Mutating a nanobody against a DUF3310 domain-containing protein

The target was a DUF3310 domain-containing protein from Hyphomicrobiales.

Target sequence: MTHRHIDPKGWTLAKIDDVIGYGGLPAWLELRDAVRSDPNLLPKIRRIASHGTKHGEDIDAYRFWLNIADHLEGEHKAKAAPVGE

Starting nanobody, numbered sequentially: EVQLVESGGGLVQAGGSLRLSCAASGRTSNRIYIGWFRQAPGKERTFVARINLILDDTYYADSVKGRFTISRDNAKNTVYLQMNSLKPEDTAIYYCAAGTSSGGPDGWPYWGQGTQVTVSS

Folding the sequences together gives this model.
């Protein structure tokens, strides 16, 4: 599927790092929405966020994205779980 | 490095409604949680409600559950507290706060100046 008037780039590790470390609220929400649409982004986010909690300039941003990733993963697992379990 | 400005307080009769606004700006990592607290004269500041701006999950004090609703408007960087079925005991100064954790006072380093809500009988 291709966006007609958009030249989208994939969510590279570098782009994720830029969004988490330097992005504003709209960029953070865009990343959140991307994960909700494609949970295969979670390993990239966890890699970037884990590194950033040790080496990043905004450690709190990376720490929060570890927590955000956990919550988003839980959302996907809840959607896949049988009702009543 | 977060600025918070509350508005929307005032005088309202019991059973009435008010909507408080909190305009928030500053570093995103410092304002993931936006919360409302209140303080009646001579009493300690108490928690009212909070929202996580990224996940949209909310949490309410038992005393306001079902009557108050926290929400947000991304286009204006504004968080709202809709207060319905107001009671005289809701009379207080209402503070917007921002933080990095849903924990106690240490998790809310940024505070607005407060807005007065007075609920008359």
């Amino acid at each position: 599927m291709t966006h007609r008037h958009i030249d989208p780039k994939g969510w590279t590790l570098a782009k994720i790092d830029d969004v988490i470390g330097y992005g504003g609220l709209p960029a953070w929400l865009e990343l959140r929405d991307a994960v909700r649409s494609d949970p295969n982004l979670l390993p990239k986010i966890r890699r970037i966020a884990s590194h950033g909690t040790k080496h990043g300039e905004d450690i709190d941003a990376y720490r929060f994205w570890l927590n955000i990733a956990d919550h988003l993963e839980g959302e996907h697992k809840a959607k896949a779980a049988p009702v009543g379990e | 490095e977060v600025q918070l400005v509350e508005s929307g307080g005032g005088l309202v009769q019991a059973g009435g409604s008010l909507r408080l606004s909190c305009a928030a700006s500053g570093r995103t990592s410092n304002r993931i949680y936006i919360g409302w607290f209140r303080q009646a004269p001579g009493k300690e500041r108490t928690f009212v409600a909070r929202i996580n701006l990224i996940l949209d999950d909310t949490y309410y004090a038992d005393s306001v559950k079902g009557r108050f609703t926290i929400s947000r408007d991304n286009a204006k960087n504004t968080v709202y507290l809709q207060m319905n079925s107001l009671k005289p005991e809701d009379t207080a100064i209402y503070y917007c706060a921002a933080g990095t954790s849903s924990g106690g006072p240490d998790g809310w380093p940024y505070w607005g100046q407060g807005t007065q809500v007075t609920v008359s009988s």

Every structure and binding outcome described here was computed rather than measured.

The first candidate was R27G/I32F, both in the binder's CDR1. R27 had formed a salt bridge with target D58, and I32 had rested against target W28 and F64. Following these mutations, the predicted complex was far less stable than the baseline, the starting design. No reliable pose emerged. Glycine removed a charge and phenylalanine added bulk, but their effects could not be separated.

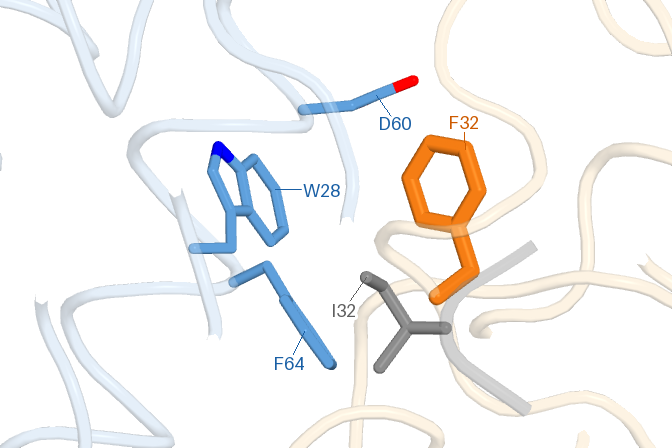
I32F beside target W28, D60 and F64, with the old side chain gray, the new one orange and target residues blue. Dashes in these pictures mark polar contacts in a single prediction; the description keeps to bonds found in a majority of the models.

In I32P/S101R, I32 changed again, along with CDR3's S101, which had no consistent contact. The predicted affinity was compromised. P32 touched only target F64, and R101 found no steady partner. Binder R27 gained contacts with target G21, Y22 and G23, while binder T28 lost L25 and W28, suggesting a costly rearrangement of CDR1.

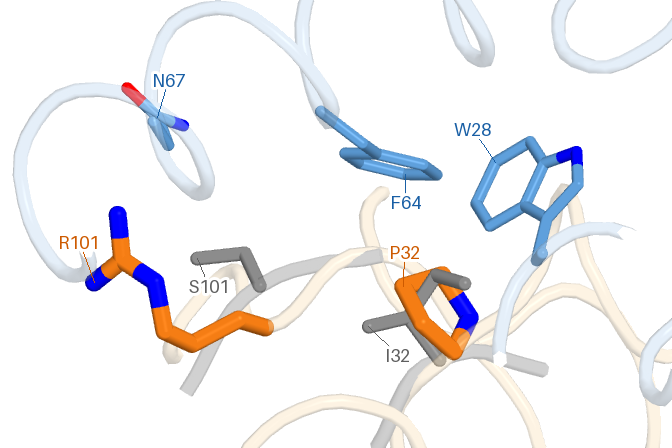
I32P/S101R near target W28, F64 and N67.

I54W altered a CDR2 residue that had touched target W28, R32 and I68 and hydrogen-bonded to R32 through its backbone. Predicted binding went down sharply, and the nanobody could not be placed with confidence. Tryptophan's large, rigid rings probably did not fit among these helical residues.

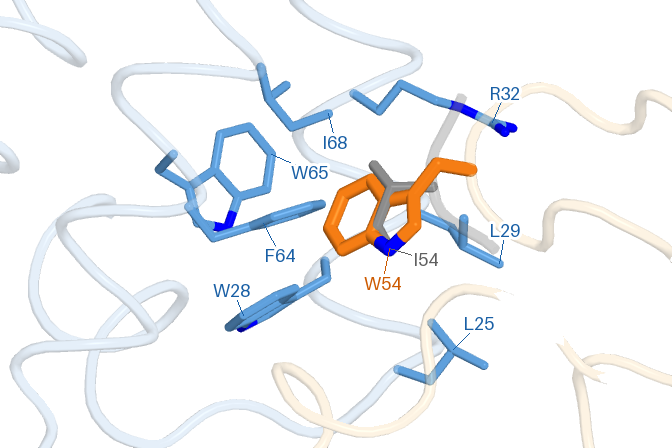
I54W among target L25, W28, R32, F64 and I68.

I32V/I54K changed both isoleucines that had leaned on target W28. The modelled complex was much less stable, with no dependable pose. Lysine may have brought a positive charge into nonpolar surroundings near target R32, though this pair alone could not establish the cause.

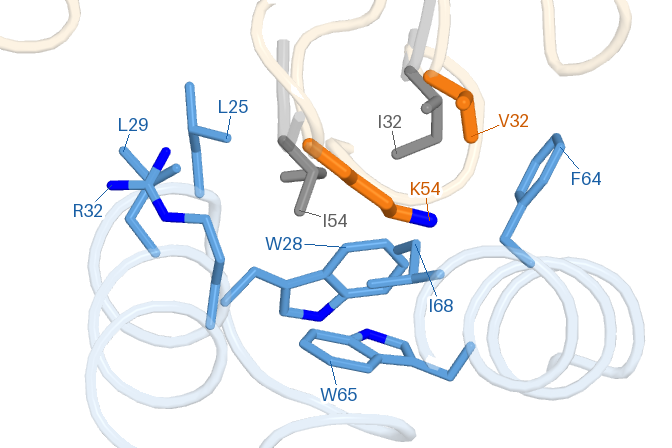
I32V/I54K laid onto the baseline's pose, with target W28, R32, F64 and I68.

Next came T28K/L55F. CDR1's T28 had touched target L25 and W28 and hydrogen-bonded to the L25 backbone, while CDR2's L55 had lain against target H71 and L72. Expected affinity was severely compromised, and the binding geometry was uncertain. Either larger side chain could have crowded its site.

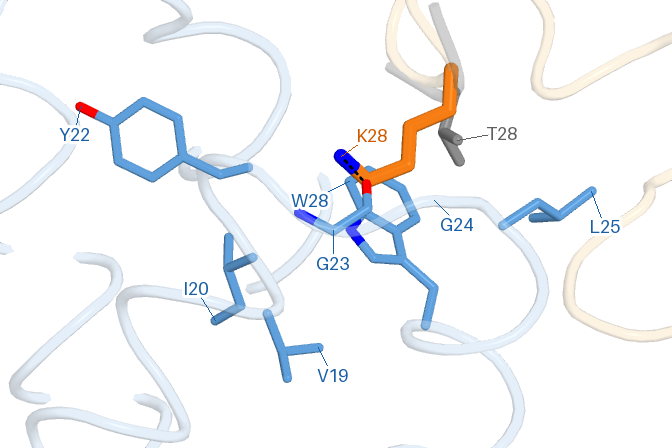
T28K near target G23, G24, L25 and W28.

R27D/S101V replaced the binder arginine paired with target D58 and the unengaged CDR3 serine. Binding was predicted to drop steeply, and no convincing pose remained. Aspartate could have turned attraction to D58 into repulsion, although valine's share was unknown.

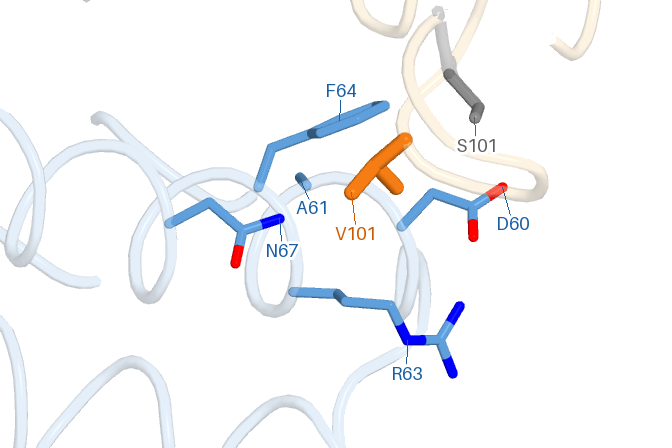
S101V laid onto the baseline's pose, near target D60, R63 and F64.

I32Y/D56P paired a change at the contact with target W28 and F64 with one in CDR2, where D56 had formed a salt bridge to target R32. The predicted complex was about equally stable, and the baseline stayed. Y32 touched target F64 and I68, and P56 touched H71. Binder L55 traded L72 for I68, while binder S29 reached F64 and N74 reached L29. New packing may have offset the lost salt bridge, and position 32 could evidently hold an aromatic ring in this setting.

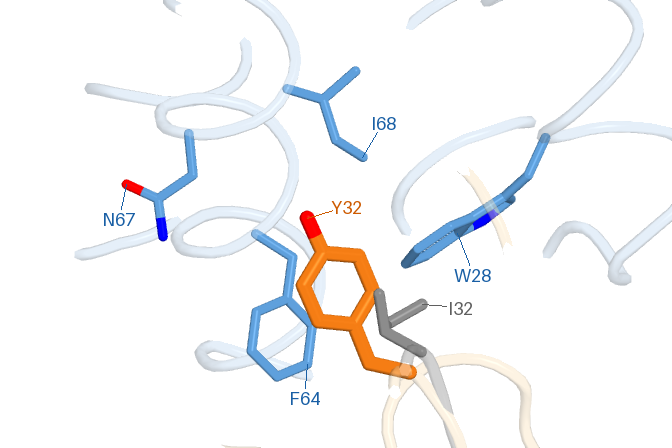
I32Y with target W28, F64, N67 and I68.

I32W/T100F changed the same isoleucine and CDR3's T100, which had only grazed target F64. Predicted affinity was heavily compromised, leaving no trustworthy pose. Two large rings directed toward the same patch may have competed for space.

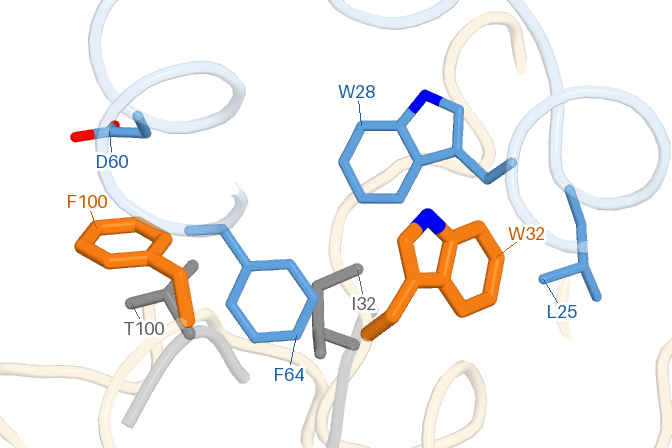
I32W/T100F near target L25, W28, D60 and F64.

T28R/L53F replaced two binder residues, in CDR1 and CDR2, that had both rested on target L25. Modelled binding fell a long way, and the pose was unresolved. Added bulk around L25 was a plausible cause, but neither mutation was tested alone.

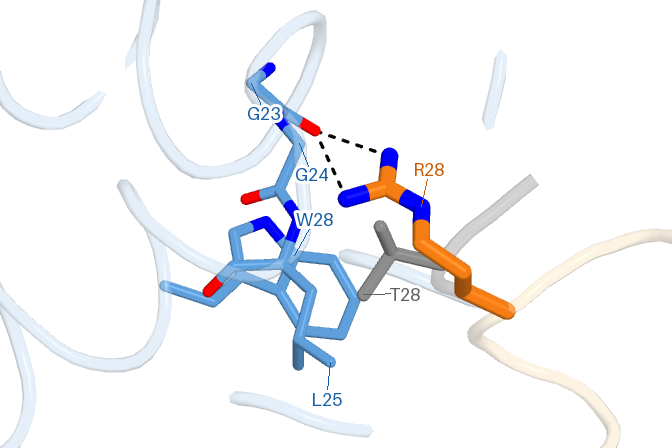
T28R beside target G23, G24, L25 and W28.

S29V/S101A changed the CDR3 serine again, plus CDR1's S29, which had touched target W28, D60 and A61 and hydrogen-bonded to D58. The computed complex was less stable. V29 kept only D60, and A101 touched F64. Binder L55 and D56 gained polar contacts with target R36, and binder N74 met L29. These gains apparently did not make up for what the serine had supplied, including a hydroxyl that valine lacks.

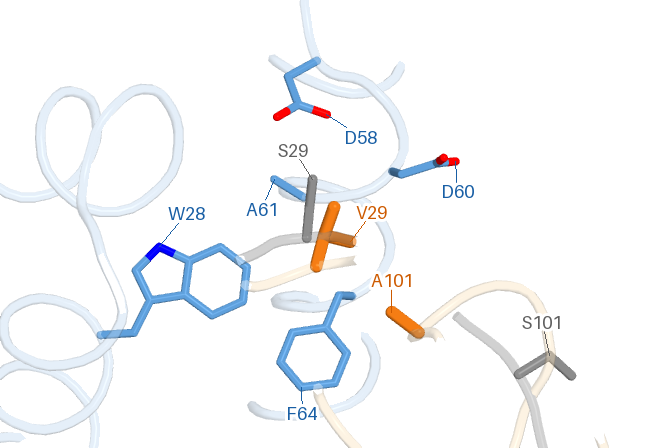
S29V/S101A with target W28, D58, D60, A61 and F64.

N30D altered a CDR1 residue that had just brushed target D60. Expected affinity was compromised. Although binder L55 gained target I68, the new aspartate sat close to D60. Asparagine and aspartate are nearly the same shape, so repulsion between negative charges was the likely reason.

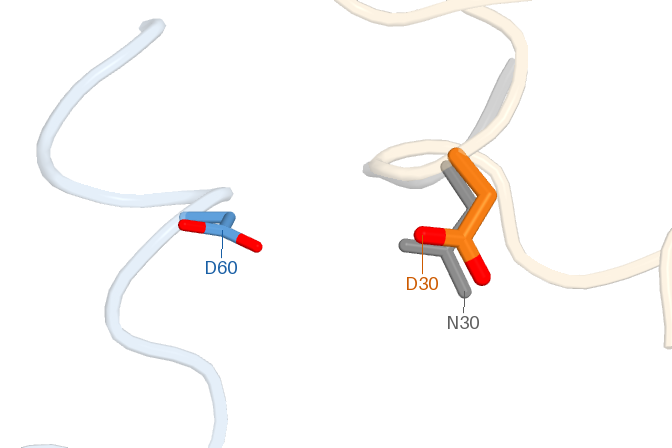
N30D beside target D60.

T28Y/D56E replaced the binder threonine bonded to target L25 and the aspartate paired with target R32. Predicted binding went down greatly, without a credible pose. Glutamate preserved the charge, making tyrosine the more obvious suspect, especially as every larger residue tried at 28 had accompanied a steep loss. Each had come with a second mutation, however.

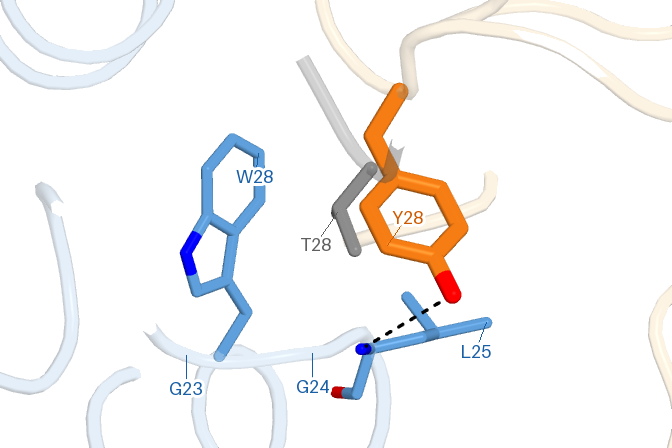
T28Y near target G23, G24, L25 and W28.

S29T/I54Y changed the binder serine bonded to target D58 and the isoleucine lying against target W28, R32 and I68. The predicted complex was far less stable, and its arrangement was uncertain. Tyrosine may have crowded the site as tryptophan seemed to, though threonine's extra methyl group could also have mattered.

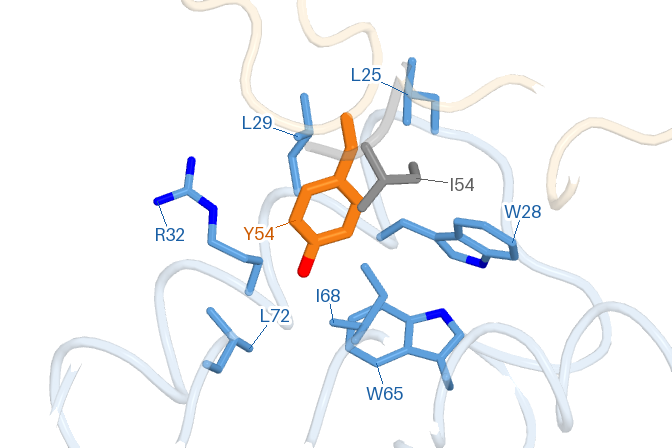
I54Y among target L25, W28, R32, I68 and L72.

I32V alone shortened the binder side chain resting on target W28 and F64. Predicted affinity improved, and this candidate became the baseline. Valine touched the same residues, so the contacts did not explain the gain. The result did point to lysine as the problem in I32V/I54K.

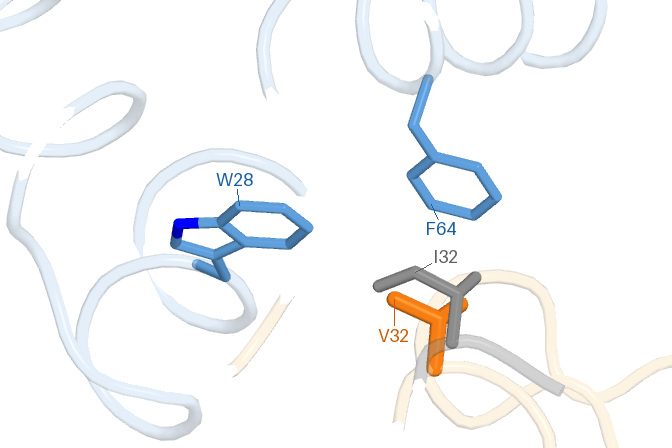
I32V against target W28 and F64.

R27H/V32I replaced the binder arginine paired with target D58 and restored isoleucine against W28 and F64. Binding was predicted to fall sharply, and no reliable pose was found. This was simply the starting design with R27H, so histidine had been enough to unsettle the original pose. Shorter and mostly neutral, it was probably a poor substitute near the acidic D58.

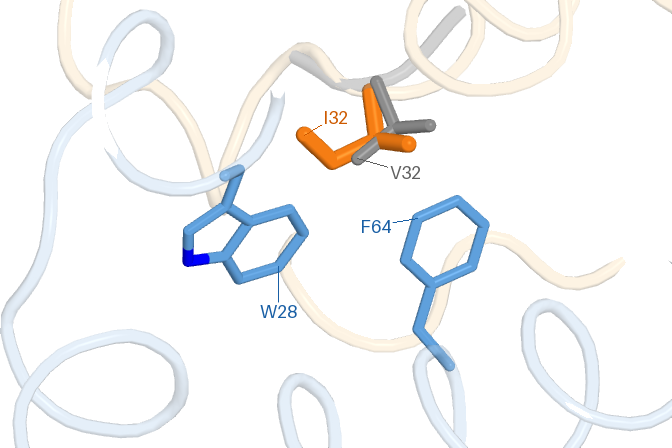
V32I against target W28 and F64.

V32P/T100I changed the baseline's valine on target W28 and F64, along with binder T100, which had no steady contact. The modelled complex was more stable, and both mutations were carried forward. P32 kept both aromatic partners, and I100 lay against target W28, D60, A61 and F64. Binder R31 took over the D58 salt bridge from R27, and binder I54 gained target L29. Binder T28 lost W28 and its hydrogen bond to L25. Isoleucine's added nonpolar surface probably helped, although proline may have contributed by reshaping CDR1.

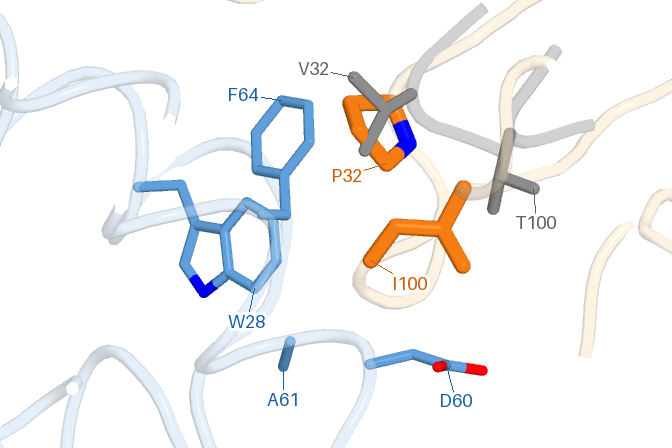
V32P/T100I with target W28, D60, A61 and F64.

In I54V/S101R, binder I54 had by then been touching target L25, W28, L29, R32, F64 and I68, while S101 still lacked a steady partner. Predicted affinity improved, and this became the baseline. V54 kept R32, F64, I68 and the backbone hydrogen bond to R32. R101 formed a salt bridge with target D60, despite the like charge of nearby R63. Binder S29 gained a backbone hydrogen bond with target L25, and binder Y33 lost F64. The new salt bridge was a plausible benefit, though neither mutation was isolated. P32 and R101 had fared worse together earlier, so their value seemed to depend on I100, V54 or both.

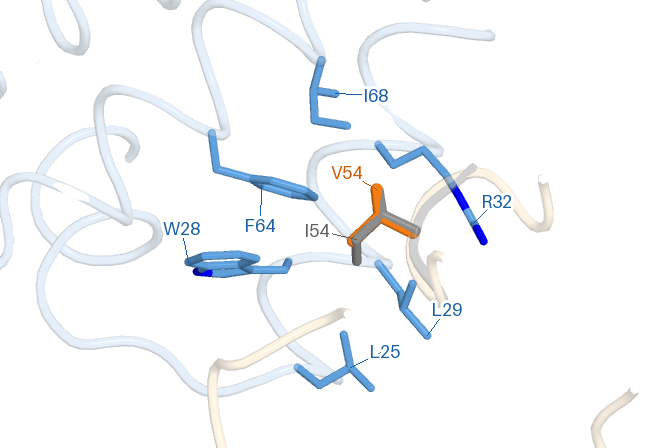
I54V among target L25, W28, R32, F64 and I68.

The best design overall carried I32P/I54V/T100I/S101R. It was predicted to bind far better than the start, with a confidently modelled interface.

Final sequence: EVQLVESGGGLVQAGGSLRLSCAASGRTSNRPYIGWFRQAPGKERTFVARINLVLDDTYYADSVKGRFTISRDNAKNTVYLQMNSLKPEDTAIYYCAAGIRSGGPDGWPYWGQGTQVTVSS

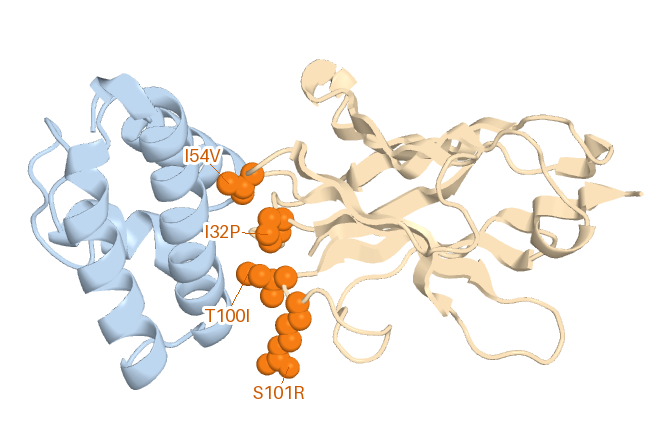
The final complex, with the target pale blue, the binder pale orange and side chains that differ from the start as orange spheres.

The predictions favored compact nonpolar side chains on the helical surface formed by target W28, F64 and I68: proline or valine at binder position 32, isoleucine at 100, and valine or isoleucine at 54. Binder L55 extended this packing to target H71, while binder T28, L53 and the backbone of S29 held target L25. Beside the acidic D58 and D60, the predictions favored positive or neutral polar partners, supplied by binder R31, R101 and N30. Binder R27 mattered in the starting pose, though its salt bridge later passed to R31.

The predictions argued most directly against tryptophan or lysine at binder position 54, aspartate at 30 and histidine at 27. More tentatively, because they came only in pairs, they disfavored long or aromatic residues at 28, aromatic rings at 53, 54, 55 and 100, and branched replacements for S29. Overall, they favored a close nonpolar fit with complementary charges at its edge.